The binder covers a largely hydrophobic patch of loops, short helices and a strand on the D-isomer specific 2-hydroxyacid dehydrogenase NAD-binding domain-containing protein from Tylenchina. Every structure and outcome here comes from computer prediction, not from experiment.

Target: MTGNGIANSTIGILGLGRIGGTVAKLLEPFAPENIIYHNRKPKNECKYEYVSFEDLLSKSDYLIVCVDVSTINGILFDYNAFKKMKKSATFINISRGSIVNHDDLYKALSEGVIGAAGLDVTNPEPFPTDHPLFTLKNCIILPHIGSATVSTRKAMIKLSESNLINGLTGKPIIGPVL

Starting antibody Fv: VH: QVQLVQSGAEVKKPGSSVKVSCKASGGSISKSFVSWVRQAPGQGLEWMGWILPINGQANYAQKFQGRVIITADESSNTAYMELNSLKSEDTAVYYCAKTMLFYRGGIPRPSPNILDIWGQGTMVTVSS VL: DIVLTQTPLSLPVSLGDQASISCRSSQSLLSSNGTNSLHWYLQKPGQSPKLLIYKASNRASGVPDRFSGSGSGTDFTLKISRVEAEDLGVYFCSQGYSMDSITFGAGTKLELK

Predicted complex (target, then binder):
Amino acid sequence: MTGNGIANSTIGILGLGRIGGTVAKLLEPFAPENIIYHNRKPKNECKYEYVSFEDLLSKSDYLIVCVDVSTINGILFDYNAFKKMKKSATFINISRGSIVNHDDLYKALSEGVIGAAGLDVTNPEPFPTDHPLFTLKNCIILPHIGSATVSTRKAMIKLSESNLINGLTGKPIIGPVL
Amino acid sequence: QVQLVQSGAEVKKPGSSVKVSCKASGGSISKSFVSWVRQAPGQGLEWMGWILPINGQANYAQKFQGRVIITADESSNTAYMELNSLKSEDTAVYYCAKTMLFYRGGIPRPSPNILDIWGQGTMVTVSS
Amino acid sequence: DIVLTQTPLSLPVSLGDQASISCRSSQSLLSSNGTNSLHWYLQKPGQSPKLLIYKASNRASGVPDRFSGSGSGTDFTLKISRVEAEDLGVYFCSQGYSMDSITFGAGTKLELK
Repeated sequence: MTGNGIANSTIGILGLGRIGGTVAKLLEPFAPENIIYHNRKPKNECKYEYVSFEDLLSKSDYLIVCVDVSTINGILFDYNAFKKMKKSATFINISRGSIVNHDDLYKALSEGVIGAAGLDVTNPEPFPTDHPLFTLKNCIILPHIGSATVSTRKAMIKLSESNLINGLTGKPIIGPVL
Repeated sequence: QVQLVQSGAEVKKPGSSVKVSCKASGGSISKSFVSWVRQAPGQGLEWMGWILPINGQANYAQKFQGRVIITADESSNTAYMELNSLKSEDTAVYYCAKTMLFYRGGIPRPSPNILDIWGQGTMVTVSS
Repeated sequence: DIVLTQTPLSLPVSLGDQASISCRSSQSLLSSNGTNSLHWYLQKPGQSPKLLIYKASNRASGVPDRFSGSGSGTDFTLKISRVEAEDLGVYFCSQGYSMDSITFGAGTKLELK
């Protein structure tokens, strides 16, 4: 039940802005095979590979959602979206919970449609404390996370401690002071 | 029915640490939260934090952040609370408590704040 | 932080009396799904706390029907219709509106006159 390691993996970032860029830099020392991203438009002079949303889903071993939800209406991640992801993929949402159908996520995780999830979903509303996601071994829900950068670091550390992400153990995570 | 049995009373010096165990029998605690609550002599109840044993995720009350470590060993059905840098005001009875687990259509639904089953308590005395 | 204020702090009774204990929250405890994250515990002398009422009005297993809980939002009440000797002790309300904090009221001591 250990997750795949970051080394030689594809990291997918949805929303490569200030937060997404910091996440990409945080993960570079772990030697991923590729860092790909999707925005509404490709960034000028970006060293990471721009891909379509569909390719982001299908190619990512670790999909990290960093979008500014003020530019997005409705659900981006429902059961159909999870079905397009790799069976072994780890889904990490440090954006708002409103873009994820959490019942569909529970179904996807419990059925093995995707491998694992890490969520920071307390902004702006408290996550339902009775949600069955809390009973899944392959899902971590972080109730107190300040900034999205801090959230990403804590989520990755916590997922590594629970063996959902292999490859963080024994390496320092270099970044802004928490 | 689940029963929680805690480790025995401890006498500690200021600056030291204590680790209290909470072993469950009669059912698994893995899908429930396990909280730690303390009660100083003659005082009320103070929540310290919880752990979700199935994945090892823990959360701590702000007052104890940095001093408390709550862990669980799912295979032994046991939760632990370690409190570091002890002070005389940490003298209290320490309780573990398992939260209520509901089922709806066969799907388990936890309750992080409904403390259903309590251990017997562990007296920790901090004195020079 | 959500503060719970219990009144009274001491409640002298005779056996057979009705008893009523109030718990007031500094913020609403009513979630969007219509449930209140307010719970009641009894701690008898020398014992661990025991769950009596959860989600404002639901009796825990084995709790006699002389115990009832009511209220919503910020104001909650625990009632005992006919106090028995086994009901003596300290009653605590608790809240857990978010999963990052559980707080308790200061307690109400139910004791014989």

Numbering runs sequentially along each chain. Binder residues are marked heavy-chain or light-chain, and the residues they contact are the target's.

## Mutant 1

Q: Heavy-chain L52 contacts F134, G56 grazes K158, P108 meets T135, and R109 meets P132. What does L52V/G56T/P108R/R109H do?

A: Predicted affinity decreases. No reliable pose emerges, so no single edit can be blamed.

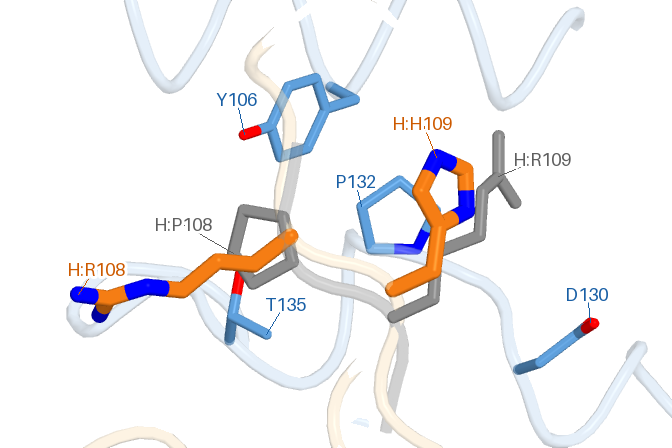
Heavy-chain P108R/R109H near target P132 and T135, with old side chains gray, new ones orange and target residues blue. These views use one predicted model apiece and draw its polar contacts as dashes; some don't hold up in repeat predictions, and the text doesn't count them.

## Mutant 2

Q: Heavy-chain N59 brushes P143, while P110 rests against D130, F134 and T135. How does N59L/P110T fare?

A: It is expected to help and becomes the current lead. L59 has no stable contact and T110 only light ones, but the pose shifts, bringing heavy-chain F33 against I141, Q57 against I140 and S111 against D130. The gain may come from this reseating.

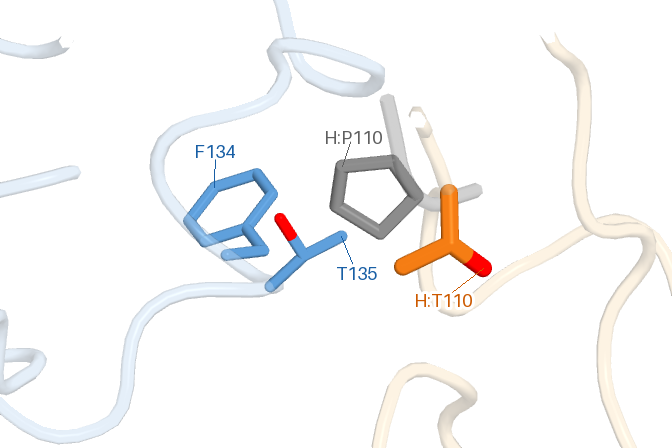
Heavy-chain P110T near target F134 and T135, with the old binder overlaid on the new pose.

## Mutant 3

Q: Heavy-chain F33 contacts F134 and I141, and P108 contacts T135. What follows from F33L/P108I?

A: Predicted affinity decreases sharply, and the pose becomes uncertain. Losing the aromatic ring, proline's rigidity or both could be responsible.

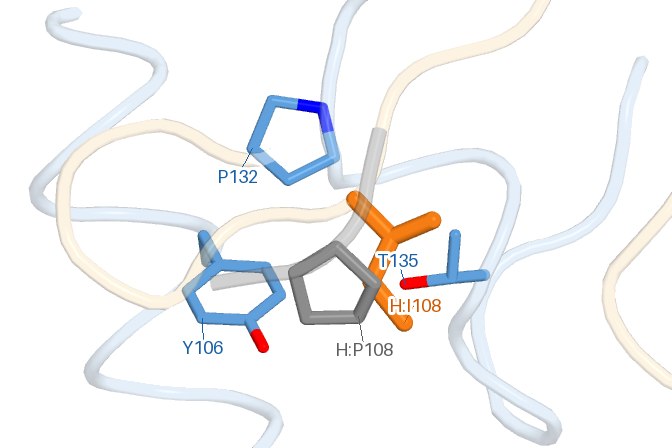
Heavy-chain P108I near target P132 and T135, overlaid on the earlier pose.

## Mutant 4

Q: Heavy-chain L59 lacks a stable partner, P108 meets T135, and light-chain Y97 skims P124, E125 and T129. What about heavy-chain L59V/P108Y with light-chain Y97R?

A: The combination is expected to hurt. Again a mutant replacing heavy-chain P108 has no dependable pose, though the accompanying edits cloud the cause.

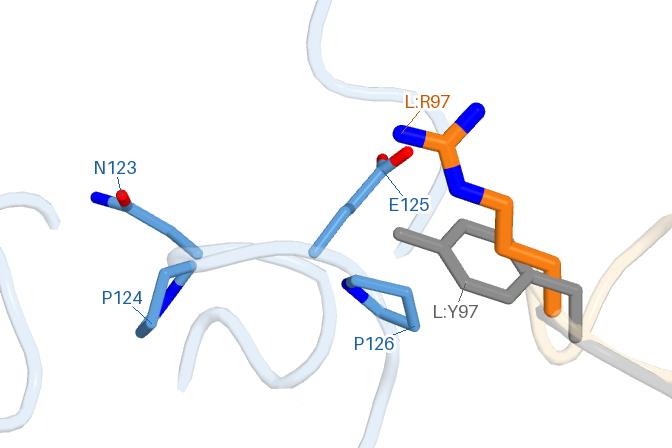
Light-chain Y97R near target P124, E125 and P126.

## Mutant 5

Q: Heavy-chain Q57 contacts I140 and I141, hydrogen-bonding to the latter's backbone, while light-chain D100 grazes H144. How does heavy-chain Q57L with light-chain D100W compare?

A: Predicted affinity decreases. Leucine meets I141 and P143, and tryptophan covers V121, L142, P143 and H144. The added packing may not repay the lost hydrogen bond, which leucine's side chain cannot make.

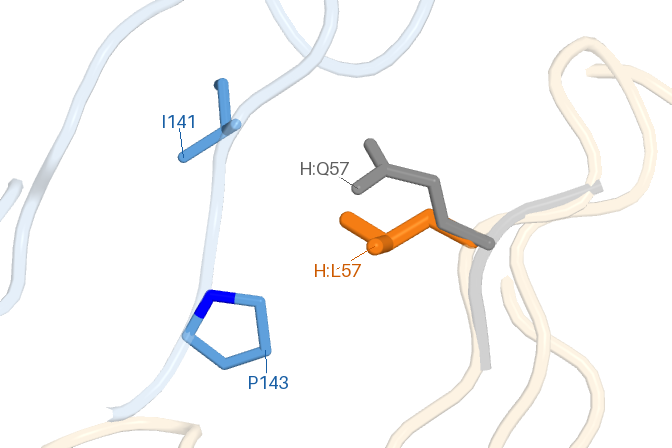
Heavy-chain Q57L near target I141 and P143, with the old binder overlaid on the new pose.

## Mutant 6

Q: Heavy-chain L59 has no lasting contact. What happens on reverting it with L59N?

A: This is expected to hurt. Asparagine reaches P143, but the pose shifts, parting heavy-chain F33 from I141 and Q57 from I140. In this background, leucine seems to help indirectly, through how the binder sits.

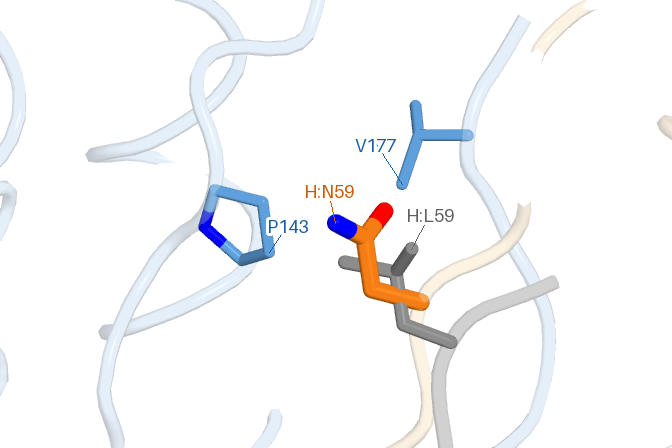
Heavy-chain L59N near target P143 and V177.

## Mutant 7

Q: Heavy-chain N55 hydrogen-bonds to the C139 backbone, P108 meets T135, R109 meets P132, and S111 contacts T129 and D130. What does N55Y/P108D/R109N/S111Y do?

A: Predicted affinity decreases steeply, with no trustworthy pose. Tyrosine may be too bulky at these close contacts, but the edits cannot be separated.

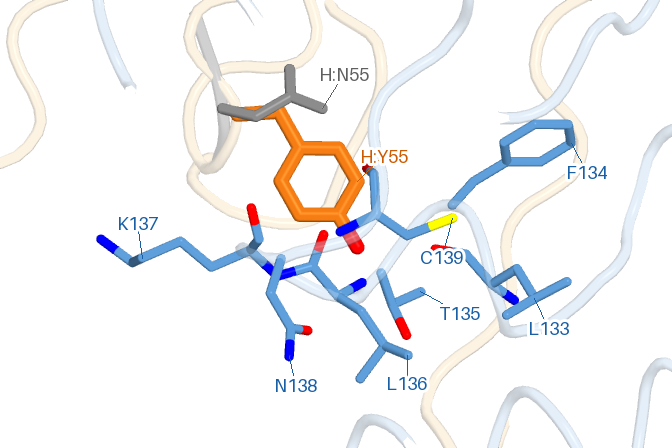
Heavy-chain N55Y near target K137 and C139, overlaid on the earlier pose.

## Mutant 8

Q: Heavy-chain I107 lies against Y106 and P132, while P108, R109 and S111 contact T135, P132, T129 and D130 between them. How does I107W/P108Q/R109K/S111Y fare?

A: It is expected to hurt badly. The binder cannot be placed with confidence, perhaps because so many edits reshape CDR-H3.

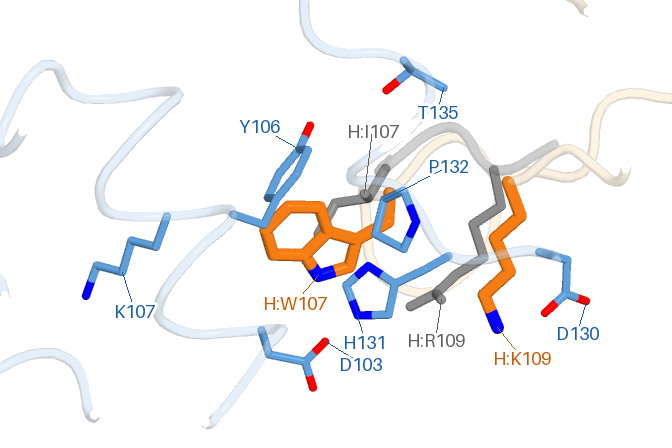
Heavy-chain I107W/R109K near target Y106 and P132, overlaid on the earlier pose.

## Mutant 9

Q: Heavy-chain P112 only brushes T129. What follows from P112T?

A: Predicted affinity increases, making this the current lead. Threonine contacts T129 and F134 and forms a backbone-to-backbone hydrogen bond with T129, plausibly using the amide hydrogen that proline lacks. Heavy-chain R109 also gains a hydrogen bond to the D130 backbone.

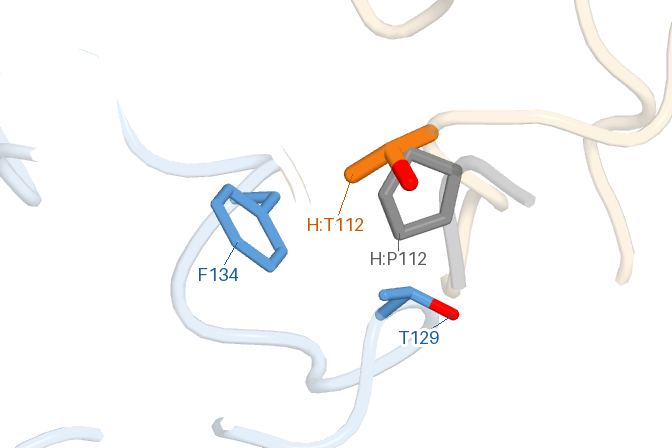
Heavy-chain P112T near target T129 and F134.

## Mutant 10

Q: Heavy-chain K31 touches T135, and light-chain M99 contacts F134 and I141. What about heavy-chain K31Q with light-chain M99Y?

A: The pair is expected to hurt. Glutamine hydrogen-bonds to the T135 backbone, and tyrosine keeps methionine's partners while bonding to the L142 backbone. However, heavy-chain I54, N55 and Q57 lose packing on T135, K137 and I140, respectively, which may outweigh the new bonds.

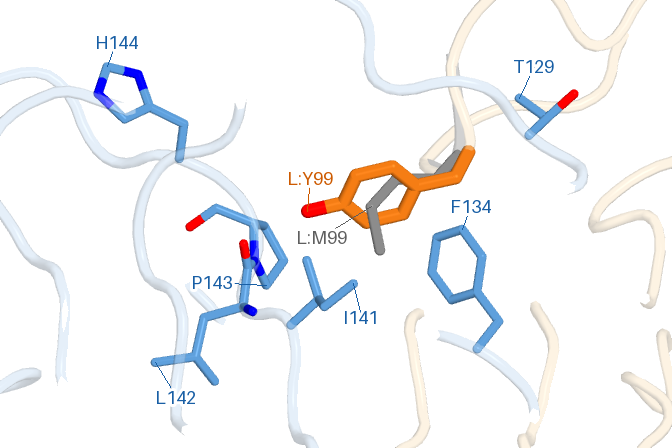
Light-chain M99Y near target F134, I141 and L142, with the old binder overlaid on the new pose.

## Mutant 11

Q: Heavy-chain Q57 contacts I140 and hydrogen-bonds to the I141 backbone. How does Q57R compare?

A: Predicted affinity decreases. Arginine merely skims L142 and P143, and heavy-chain I54 and N55 lose contacts too. Glutamine's shorter, neutral side chain probably fits the exposed strand backbone better.

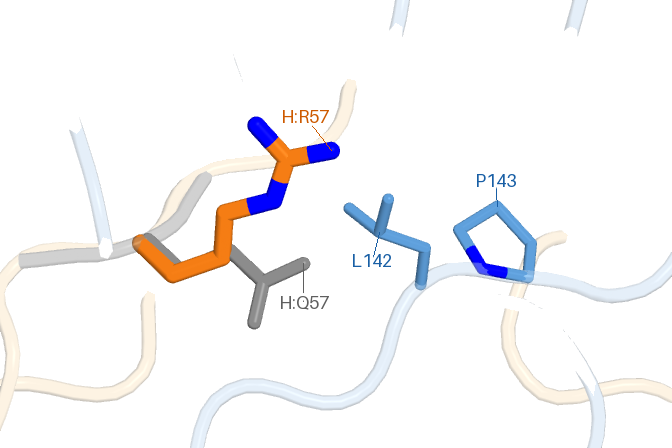
Heavy-chain Q57R near target L142 and P143, with the old binder overlaid on the new pose.

## Mutant 12

Q: Heavy-chain I54 spans T135, L136 and K137, while R109 contacts P132 and hydrogen-bonds to the D130 backbone. What does I54V/R109G do?

A: It is expected to hurt. Valine keeps only K137, glycine just grazes P132 and T135, and heavy-chain L52, N55 and P108 lose packing. The smaller residues probably leave the interface underfilled.

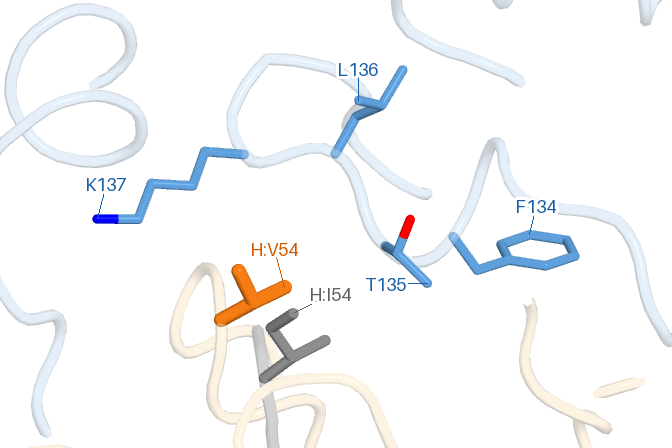
Heavy-chain I54V near target T135, L136 and K137.

## Mutant 13

Q: Heavy-chain L52, L59 and T110 contact F134, P143 and T135, respectively, and light-chain M99 meets F134 and I141. How does heavy-chain L52I/L59N/T110P with light-chain M99W fare?

A: Predicted affinity increases, and all four edits enter the current lead. Tryptophan covers F134, I141, L142 and P143, while the restored proline contacts D130, H131, P132 and T135. Isoleucine only brushes F134, and asparagine has no stable partner. Broader packing may explain the gain, though no edit is isolated.

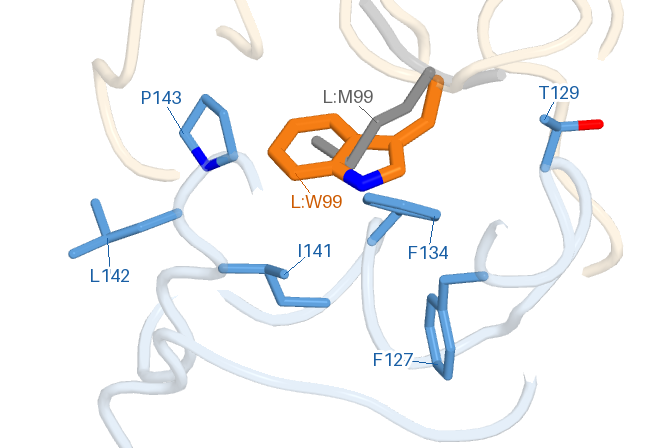
Light-chain M99W near target F134, I141, L142 and P143.

## Mutant 14

Q: Heavy-chain G105 and light-chain N33 have no stable contacts, and light-chain S98 grazes T129. What follows from heavy-chain G105D with light-chain N33S/S98T?

A: Predicted affinity is about unchanged, so the current lead stays. Threonine lightly touches P126 and T129, and the other two still lack partners, consistent with peripheral positions.

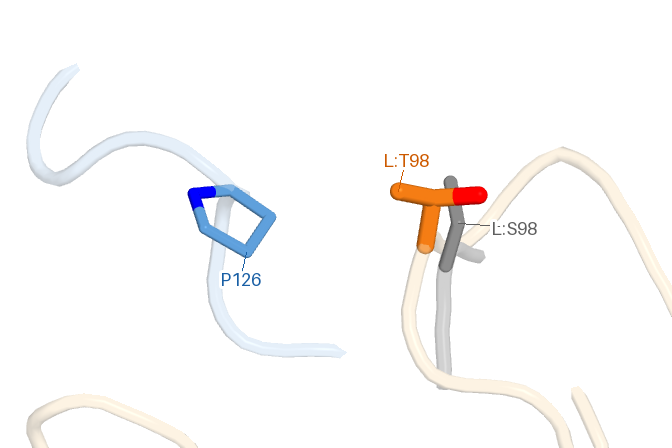
Light-chain S98T near target P126.

## Mutant 15

Q: Light-chain S101 also lacks a stable contact. What about heavy-chain G105D with light-chain N33S/S101T?

A: This set is expected to help and becomes the current lead. None of the new residues engages the target steadily, but light-chain W99 gains T129. Comparison with the previous mutant suggests an indirect role for S101T, though the contacts explain little.

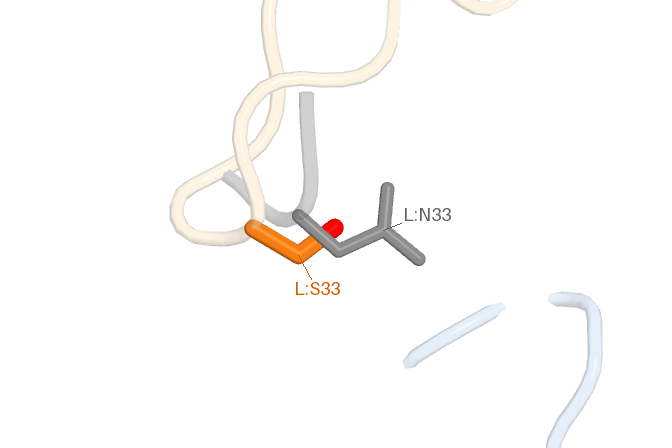
Light-chain N33S, with no target residue close enough to draw.

## Mutant 16

Q: Heavy-chain K31 touches T135, R109 now forms a salt bridge with D130, and light-chain Y97 meets P126. How does heavy-chain K31Y/R109Y with light-chain Y97H compare?

A: Predicted affinity decreases. Heavy-chain Y31 and light-chain H97 keep the same partners, but heavy-chain Y109 trades the salt bridge for P132, which P110 loses. The missing charge pair is a plausible cause.

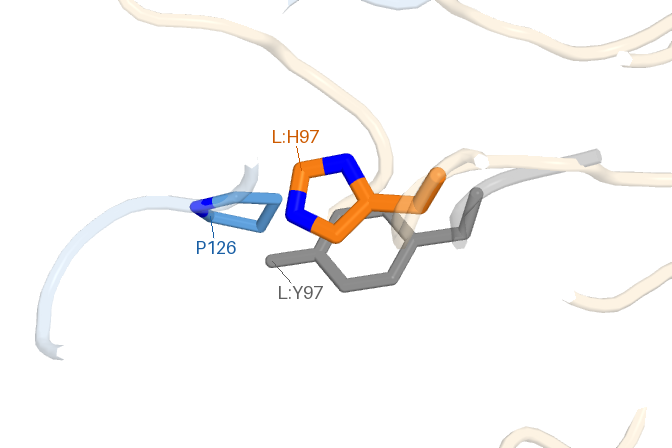
Light-chain Y97H near target P126.

## Mutant 17

Q: Heavy-chain I107 lies against Y106 and P132. What does I107G do?

A: It is expected to hurt severely. Glycine holds no contact, and heavy-chain P108 loses T135. Isoleucine probably acts as a hydrophobic anchor that also steadies the loop.

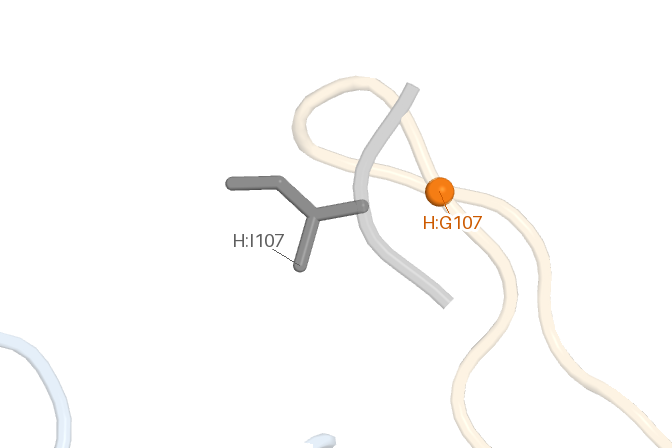
Heavy-chain I107G, with the old binder overlaid on the new pose and no target residue close enough to draw.

## What the target wants

Mutant 15 is the best overall, with a confidently modelled interface and predicted affinity far above the start. It carries heavy-chain L52I/G105D/P112T and light-chain N33S/M99W/S101T.

Final design: VH: QVQLVQSGAEVKKPGSSVKVSCKASGGSISKSFVSWVRQAPGQGLEWMGWIIPINGQANYAQKFQGRVIITADESSNTAYMELNSLKSEDTAVYYCAKTMLFYRDGIPRPSTNILDIWGQGTMVTVSS VL: DIVLTQTPLSLPVSLGDQASISCRSSQSLLSSSGTNSLHWYLQKPGQSPKLLIYKASNRASGVPDRFSGSGSGTDFTLKISRVEAEDLGVYFCSQGYSWDTITFGAGTKLELK

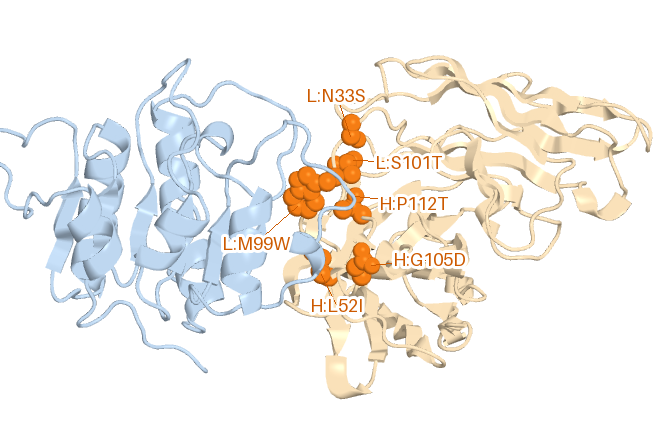
The final complex, with the target pale blue, the binder pale orange and side chains that differ from the start as orange spheres.

The predictions favor hydrophobic packing bordered by hydrogen bonds to the target's backbone. Single edits give the clearest support: heavy-chain I107 against Y106 and P132, Q57 bonding to I141, and T112, whose backbone can pair with T129.

Less directly, they favor rings over the F134 patch, from heavy-chain F33 and light-chain W99, and a positive heavy-chain R109 facing D130. Heavy-chain I54, P108 and P110 supply nonpolar cover around T135, while heavy-chain N55 and light-chain D100 offer compact polar groups to the C139 and H144 backbones.

They disfavor removing the heavy-chain I107 side chain, swapping Q57 for leucine or arginine, and extensively rewriting the CDR-H3 contact residues. Every mutant replacing heavy-chain P108 loses a reliable pose, although each carries other edits too.